How does an antibody grip a surface where charged side chains lie among aromatic rings? It has to cover the greasy patches while giving each buried polar group a partner to replace the water it loses. That was the problem at this site on a YubB ferredoxin-like domain-containing protein.

The target sequence: MPNWCCGDLKIRGHIDDVKKFLDESIYQGGSITKNGDELELDNVSGHINGTRRCFIDSEYTECFYEDDNHQIIVVIPTEHAWGPYLQEFQVLSREFNVDFRFYGFERGGKFNCEFEILKGELTLNRIIGFNDYDWECPHPLMGG

The starting antibody Fv: VH: QVQLQESGPGLVKPSETLSLTCTVSGFSVSDYELHWVRQAPGKGLEWLGVIFLNGITEYNTPFTSRLTISVDTSKNQFSLKLSSVTAADTAVYYCARAEENALDHWGQGTLVTVSS VL: EIVLTQSPDFQSVTPKEKVTITCRASQSVLRFVHWYQQKPDQSPKLLIKHATELESGIPSRFSGSGSGTDFTLTINSLEAEDAATYYCQQTFKLPDTFGQGTKLEIK

Structure prediction before any mutation:
Amino acid sequence: MPNWCCGDLKIRGHIDDVKKFLDESIYQGGSITKNGDELELDNVSGHINGTRRCFIDSEYTECFYEDDNHQIIVVIPTEHAWGPYLQEFQVLSREFNVDFRFYGFERGGKFNCEFEILKGELTLNRIIGFNDYDWECPHPLMGG
Amino acid sequence: QVQLQESGPGLVKPSETLSLTCTVSGFSVSDYELHWVRQAPGKGLEWLGVIFLNGITEYNTPFTSRLTISVDTSKNQFSLKLSSVTAADTAVYYCARAEENALDHWGQGTLVTVSS
Amino acid sequence: EIVLTQSPDFQSVTPKEKVTITCRASQSVLRFVHWYQQKPDQSPKLLIKHATELESGIPSRFSGSGSGTDFTLTINSLEAEDAATYYCQQTFKLPDTFGQGTKLEIK
Repeated sequence: MPNWCCGDLKIRGHIDDVKKFLDESIYQGGSITKNGDELELDNVSGHINGTRRCFIDSEYTECFYEDDNHQIIVVIPTEHAWGPYLQEFQVLSREFNVDFRFYGFERGGKFNCEFEILKGELTLNRIIGFNDYDWECPHPLMGG
Repeated sequence: QVQLQESGPGLVKPSETLSLTCTVSGFSVSDYELHWVRQAPGKGLEWLGVIFLNGITEYNTPFTSRLTISVDTSKNQFSLKLSSVTAADTAVYYCARAEENALDHWGQGTLVTVSS
Repeated sequence: EIVLTQSPDFQSVTPKEKVTITCRASQSVLRFVHWYQQKPDQSPKLLIKHATELESGIPSRFSGSGSGTDFTLTINSLEAEDAATYYCQQTFKLPDTFGQGTKLEIK
């Protein structure tokens, strides 16, 4: 049984790019509908293609958008077996022209992690031990 | 050393259920993505299905109604059941593990013949 | 479903020569292509993962290249033991699929 690193994956980019990423990169079905400047995710679940270690459930998905430039941020709860595999996310970020941001909690190994990838470039990669937890962390007891 | 070994009946009658077990050593079945692949005599490789690290199974489209993959962690085994078999299901069946998507270790394969 | 088409289906080659096998995907699979070697009456053996990464224990005469839809397996100096059938596999989107195979024989 893997130790699961759980947290919200934030996906940012032009609405058409984010929609294409979600349509092509998430295995399990449901629907993703573009409605003006927003995306609606209905029953989207499964894994992110290429990673096979990252699993999602769209039930708690949030979408944030900016009117004038068609930029959106989609926030999806994810769980990653033994933590995220960043090379695969870098490939996906570059191919689909999207950014990724993640902060997660791994209870088994008692660490948090975060990463940021901007258009294929890894700009943040941290493993955060208990003594270094950010006080502004939404729920410090969820992390290990 | 990593090893996988298929076992089960080599002959199955039409309309019955083909049942195979993969016994592994050198790793835990709970730590890897596990696959079944088959190869009809003289033909290429056909992917059958997978059990993911979170316990979810996915099957190739022609097999969604007939195939079951399951894991027995206490015996360090995983299994395949294919119901309602026909002669078209005659093949060598392989179990395999994946690491980073690639099937890095395979069993030796076992021939299953479907014949009355 | 993503179809992988290999070329050629069959090739008879002279030892020491360079051999190139291609794999074309019906849509982009990024770099999630793997190459396998299968000798008669044996199980497949992983050679190359993620298009270009040589698997541990595989001779350096094997190499892989490509991304997106077009991938190549190269054997730079063919040896007699390389007579086998070679398969590409994509693992970007389920169902995972294999190419139809390329059989190499030594002259």

All structures and binding outcomes here came from computation, and none was measured. Numbering is sequential along each chain; H: and L: mark the antibody's heavy and light chains, and unprefixed residues belong to the target.

## Mutant 1

H:N54L + H:E100S greatly reduced predicted binding relative to the start. In CDR-H2, H:Asn54 had rested against Trp4 and Phe55, while H:Glu100 in CDR-H3 had hydrogen-bonded to Tyr85. The mutant could not be placed reliably on the target, and neither edit could be blamed alone.

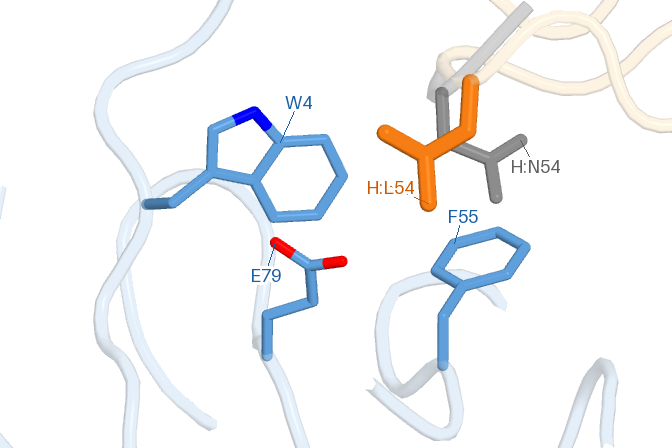
H:N54L beside Trp4, Phe55 and Glu79, with the old side chain gray, the new one orange and target residues blue. Here and below, any dashes link polar atoms that lie close in one sampled model; the text goes by what most predictions agree on, which may be fewer bonds.

## Mutant 2

L:F92W, in CDR-L3, improved predicted binding. Phenylalanine had touched Asn49 and Phe96; tryptophan kept both and also reached Gly50 and Leu92. The larger ring probably filled this partly hydrophobic patch more completely. This mutant became the working design.

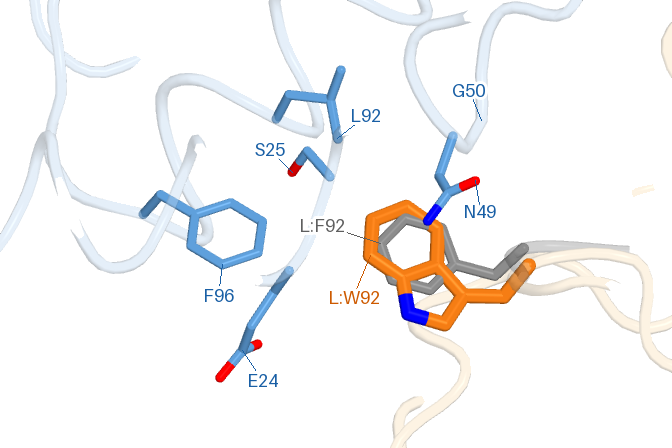
L:F92W among Glu24, Ser25, Asn49, Gly50, Leu92 and Phe96.

## Mutant 3

With H:E58A + L:R31I, predicted binding was much weaker than for the working design. In CDR-H2, alanine still touched Tyr27 but lost the glutamate's hydrogen bonds to Tyr27 and Gln28. In CDR-L1, isoleucine gave up the arginine's salt bridge to Glu88 and only grazed Val91. Either polar loss could have mattered.

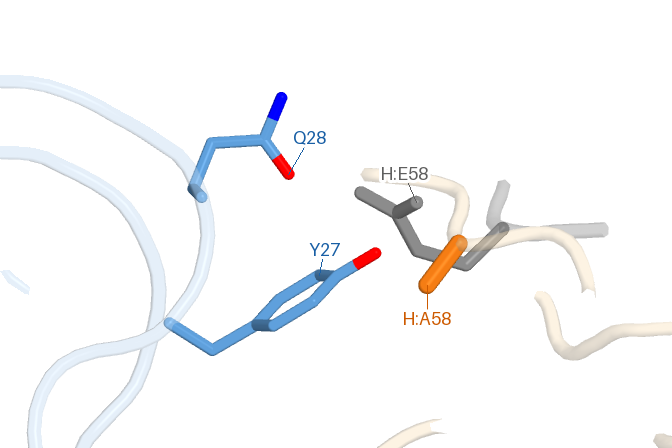
H:E58A beside Tyr27 and Gln28.

## Mutant 4

H:D31W + H:N54L was computed to be strongly unfavorable. H:Asp31 in CDR-H1 had lain against Trp82 and hydrogen-bonded to the Met1 backbone, and H:Asn54 had met Trp4 and Phe55. No trustworthy complex emerged. That had now happened twice with H:Leu54, casting suspicion on it, although it was never tested alone.

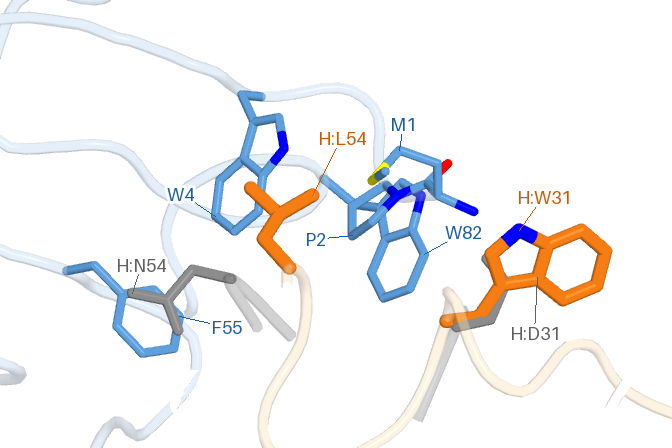
H:D31W + H:N54L laid onto the working design's pose, with Met1, Pro2, Trp4, Phe55 and Trp82.

## Mutant 5

L:L30Y + L:D96E sharply reduced predicted binding. L:Leu30 in CDR-L1 had contacted Glu95, and L:Asp96 in CDR-L3 had formed a salt bridge with Arg52. Glutamate keeps the charge but adds a carbon, and tyrosine adds bulk. Either might have spoiled the fit, but there was no dependable pose to inspect.

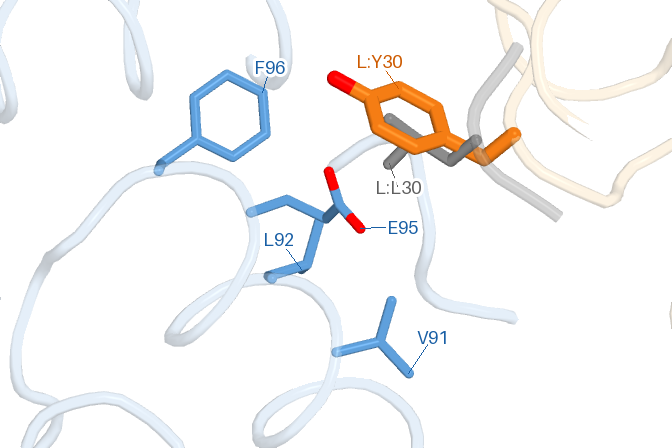
L:L30Y near Val91, Leu92, Glu95 and Phe96.

## Mutant 6

With H:E100N + L:R31I, predicted binding was stronger. H:Asn100 kept the glutamate's packing against Tyr85 and added a hydrogen bond that the working design lacked. L:Ile31 stayed against Val91 while giving up the Glu88 salt bridge. That bridge therefore looked dispensable, pointing to H:E58A as the likelier problem in mutant 3. Both edits joined the working design.

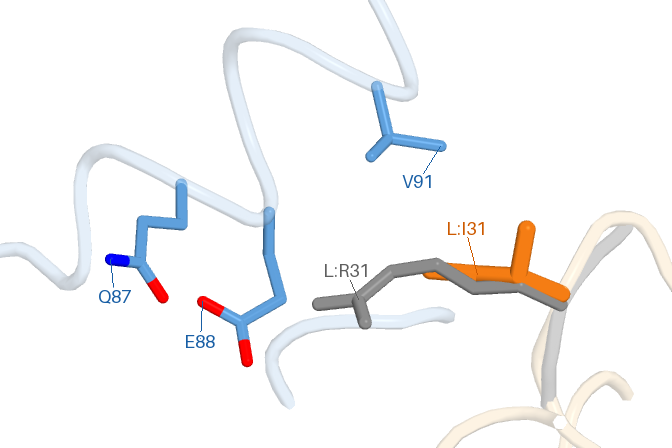
L:R31I beside Gln87, Glu88 and Val91.

## Mutant 7

H:L53P + H:E58R made predicted binding much weaker. Proline in CDR-H2 kept the leucine's contacts with Pro2 and Trp4 but lost Trp82. Arginine still lay against Tyr27, but hydrogen-bonded to Gln28 where glutamate had bonded to Tyr27. Lost packing, a constrained backbone or the reversed charge could each have contributed.

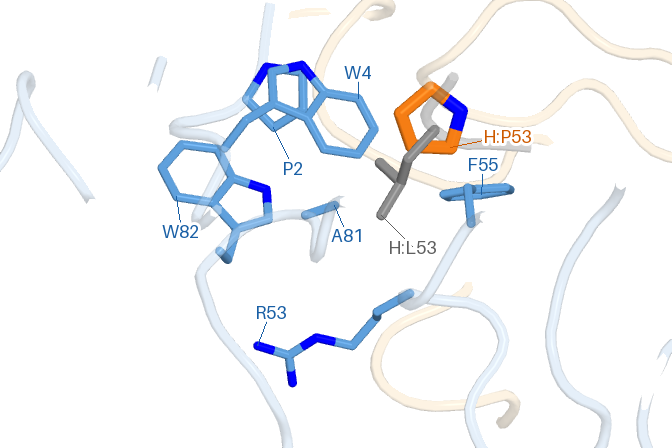
H:L53P among Pro2, Trp4, Arg53, Phe55, Ala81 and Trp82.

## Mutant 8

H:D31S + L:L94F was computed to be highly unfavorable. Serine preserved the contact with Trp82, and phenylalanine in CDR-L3 added His47 to the leucine's partners, Tyr27 and Arg52. Elsewhere, however, the salt bridges from H:Glu33 to Arg52 and from L:Lys93 to Glu24 disappeared, and H:Leu53 left Trp82. The bigger ring may have gained its contact by shifting the surrounding interface.

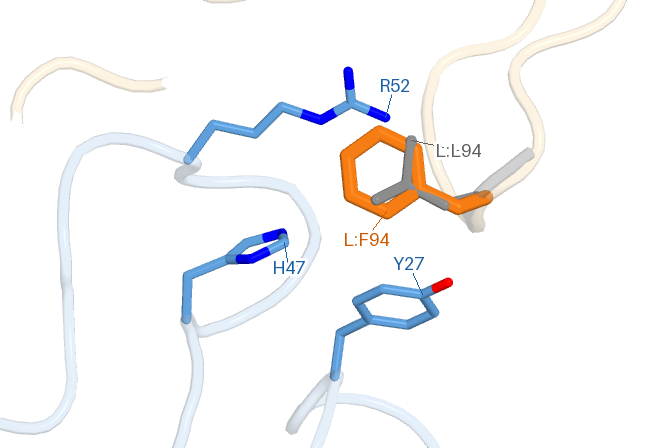
L:L94F beside Tyr27, His47 and Arg52.

## Mutant 9

H:F52L + H:I56K, both in CDR-H2, improved predicted binding. Leucine only brushed His47, Arg52 and Phe55, which phenylalanine had pressed against, while lysine hydrogen-bonded to Gln28 from a position that had made no lasting contact. H:Leu53 gained Arg53 and Phe55, and H:Asn100 bonded to Arg53, though L:Lys93 lost its bridge to Glu24. Perhaps the smaller H:Leu52 let neighboring residues settle closer. Both edits were carried forward.

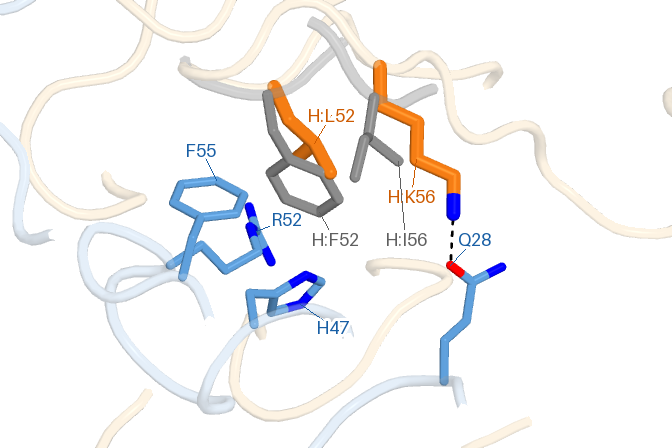
H:F52L + H:I56K with Gln28, His47, Arg52 and Phe55.

## Mutant 10

H:S30V + H:N100I left predicted binding essentially unchanged. Valine in CDR-H1 lost the serine's hydrogen bond to the Met1 backbone. Isoleucine lost the asparagine's bond to Arg53 but still covered Thr51 and Tyr85. Those bonds may have been worth little, or new packing between H:Leu52 and Phe55 may have compensated. Neither edit was kept.

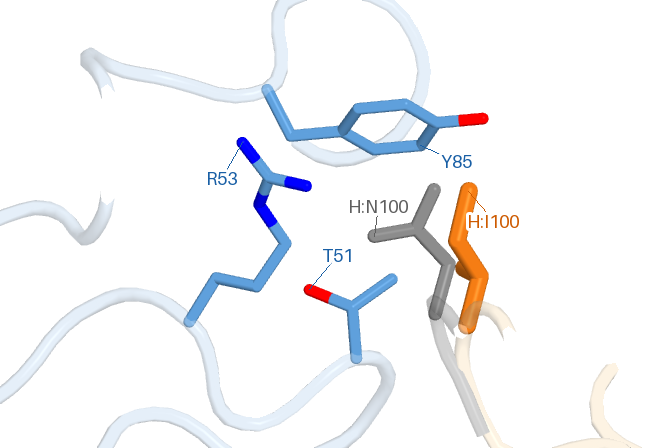
H:N100I beside Thr51, Arg53 and Tyr85.

## Mutant 11

After H:K56I + L:L94I, predicted binding was about the same. Restoring H:Ile56 removed the Gln28 hydrogen bond, while L:Ile94 met Tyr27 and Arg52 just as leucine had. This suggested that the lysine was not essential to mutant 9's gain, although the second edit could have masked a loss. The working design stood.

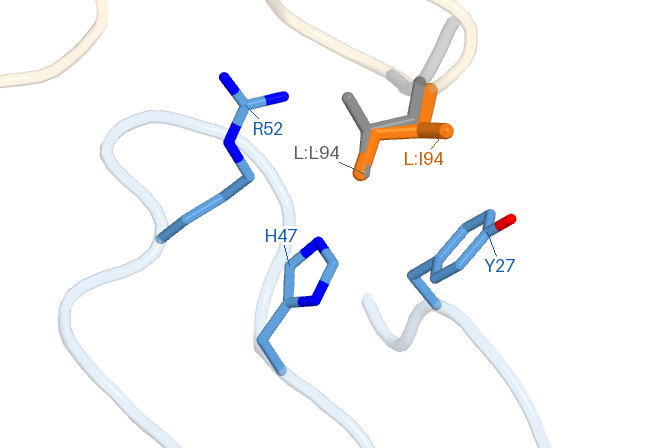
L:L94I with Tyr27, His47 and Arg52.

## Mutant 12

L:L30M was computed to be roughly neutral. Like leucine, methionine lay against Val91 and Glu95 on a target helix, so another flexible, nonpolar side chain apparently served equally well. Leucine was retained.

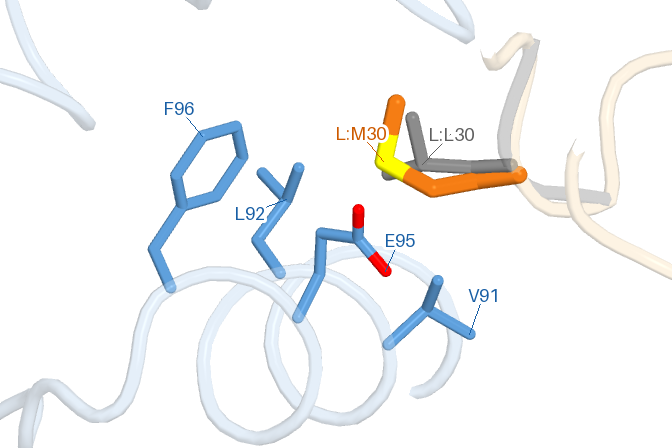
L:L30M near Val91, Leu92, Glu95 and Phe96.

## Mutant 13

H:L53D + H:K56P greatly reduced predicted binding. H:Leu53 had packed against Pro2, Arg53 and Phe55, and H:Lys56 had bonded to Gln28; the mutant yielded no reliable pose. Since losing that bond had been tolerated before, likelier causes were a charge placed in a largely nonpolar patch or a proline distorting CDR-H2.

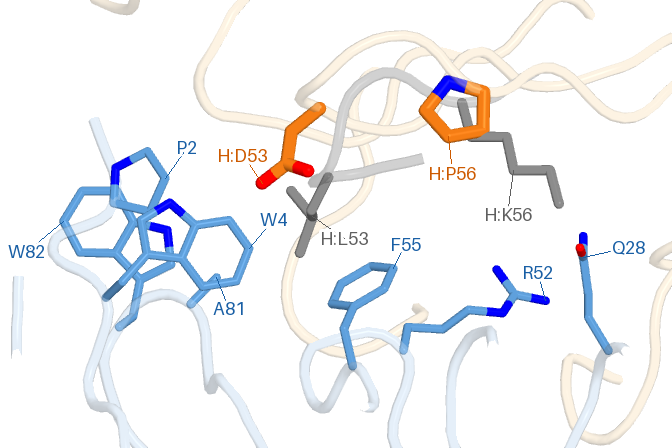
H:L53D + H:K56P with Pro2, Trp4, Gln28, Arg52, Phe55, Ala81 and Trp82.

## Mutant 14

With L:L30F + L:L94K, predicted binding was far weaker. L:Phe30 kept Glu95 but traded Val91 for Phe96, and L:Lys94 kept Tyr27 but lost Arg52. The H:Glu33 salt bridge to Arg52 also vanished, along with hydrogen bonds from CDR-H3 to Gly50 and Arg53. Repulsion between the lysine and Arg52 was a plausible cause, though the phenylalanine may have contributed.

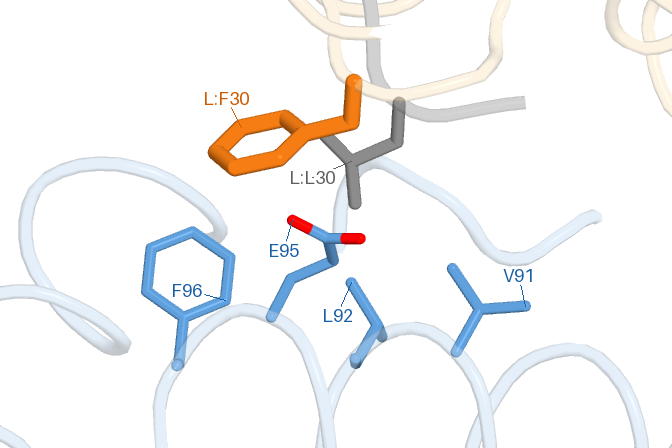
L:L30F beside Val91, Leu92, Glu95 and Phe96.

## What the predictions favored

The best design was mutant 9, carrying H:F52L + H:I56K + H:E100N + L:R31I + L:F92W. Its interface was modelled with confidence, and its predicted binding was far stronger than that of the start.

Its sequence: VH: QVQLQESGPGLVKPSETLSLTCTVSGFSVSDYELHWVRQAPGKGLEWLGVILLNGKTEYNTPFTSRLTISVDTSKNQFSLKLSSVTAADTAVYYCARAENNALDHWGQGTLVTVSS VL: EIVLTQSPDFQSVTPKEKVTITCRASQSVLIFVHWYQQKPDQSPKLLIKHATELESGIPSRFSGSGSGTDFTLTINSLEAEDAATYYCQQTWKLPDTFGQGTKLEIK

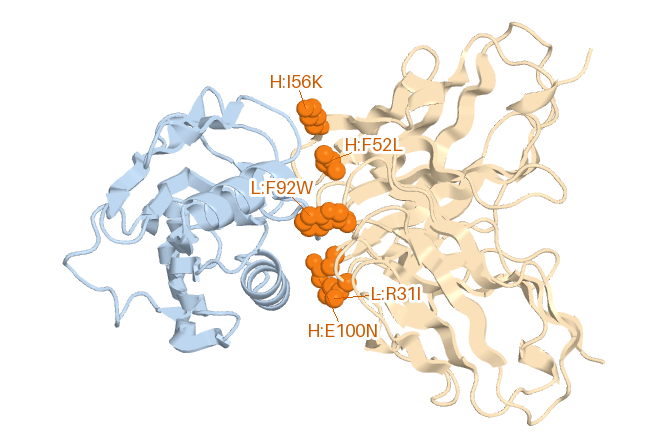
The final complex, with the target pale blue, the antibody pale orange and side chains that differ from the start as orange spheres.

The predictions favored a binder organized around Arg52, with salt bridges from H:Glu33 and L:Asp96 and a backbone hydrogen bond from L:Thr91. Beside that arginine, L:Leu94 or a similar aliphatic residue suited the site. The only gain traced to a single edit came from the broad ring of L:Trp92, spanning Asn49, Gly50, Leu92 and Phe96.

Around this core, the favored designs kept nonpolar H:Leu53, small polar H:Asn54 against Trp4 and Phe55, and H:Glu58 bonded to Tyr27. They accepted leucine or methionine at L:30 and an uncharged asparagine or isoleucine at H:100, while H:Leu52, H:Lys56 and L:Ile31 were favored only as members of pairs.

The things to avoid were likewise inferred from paired edits: rings at L:30, a ring or positive charge at L:94, proline in CDR-H2, aspartate at H:53, leucine at H:54 and loss of the acid at H:58. Above all, the predictions favored added packing that left the salt bridges to Arg52 intact.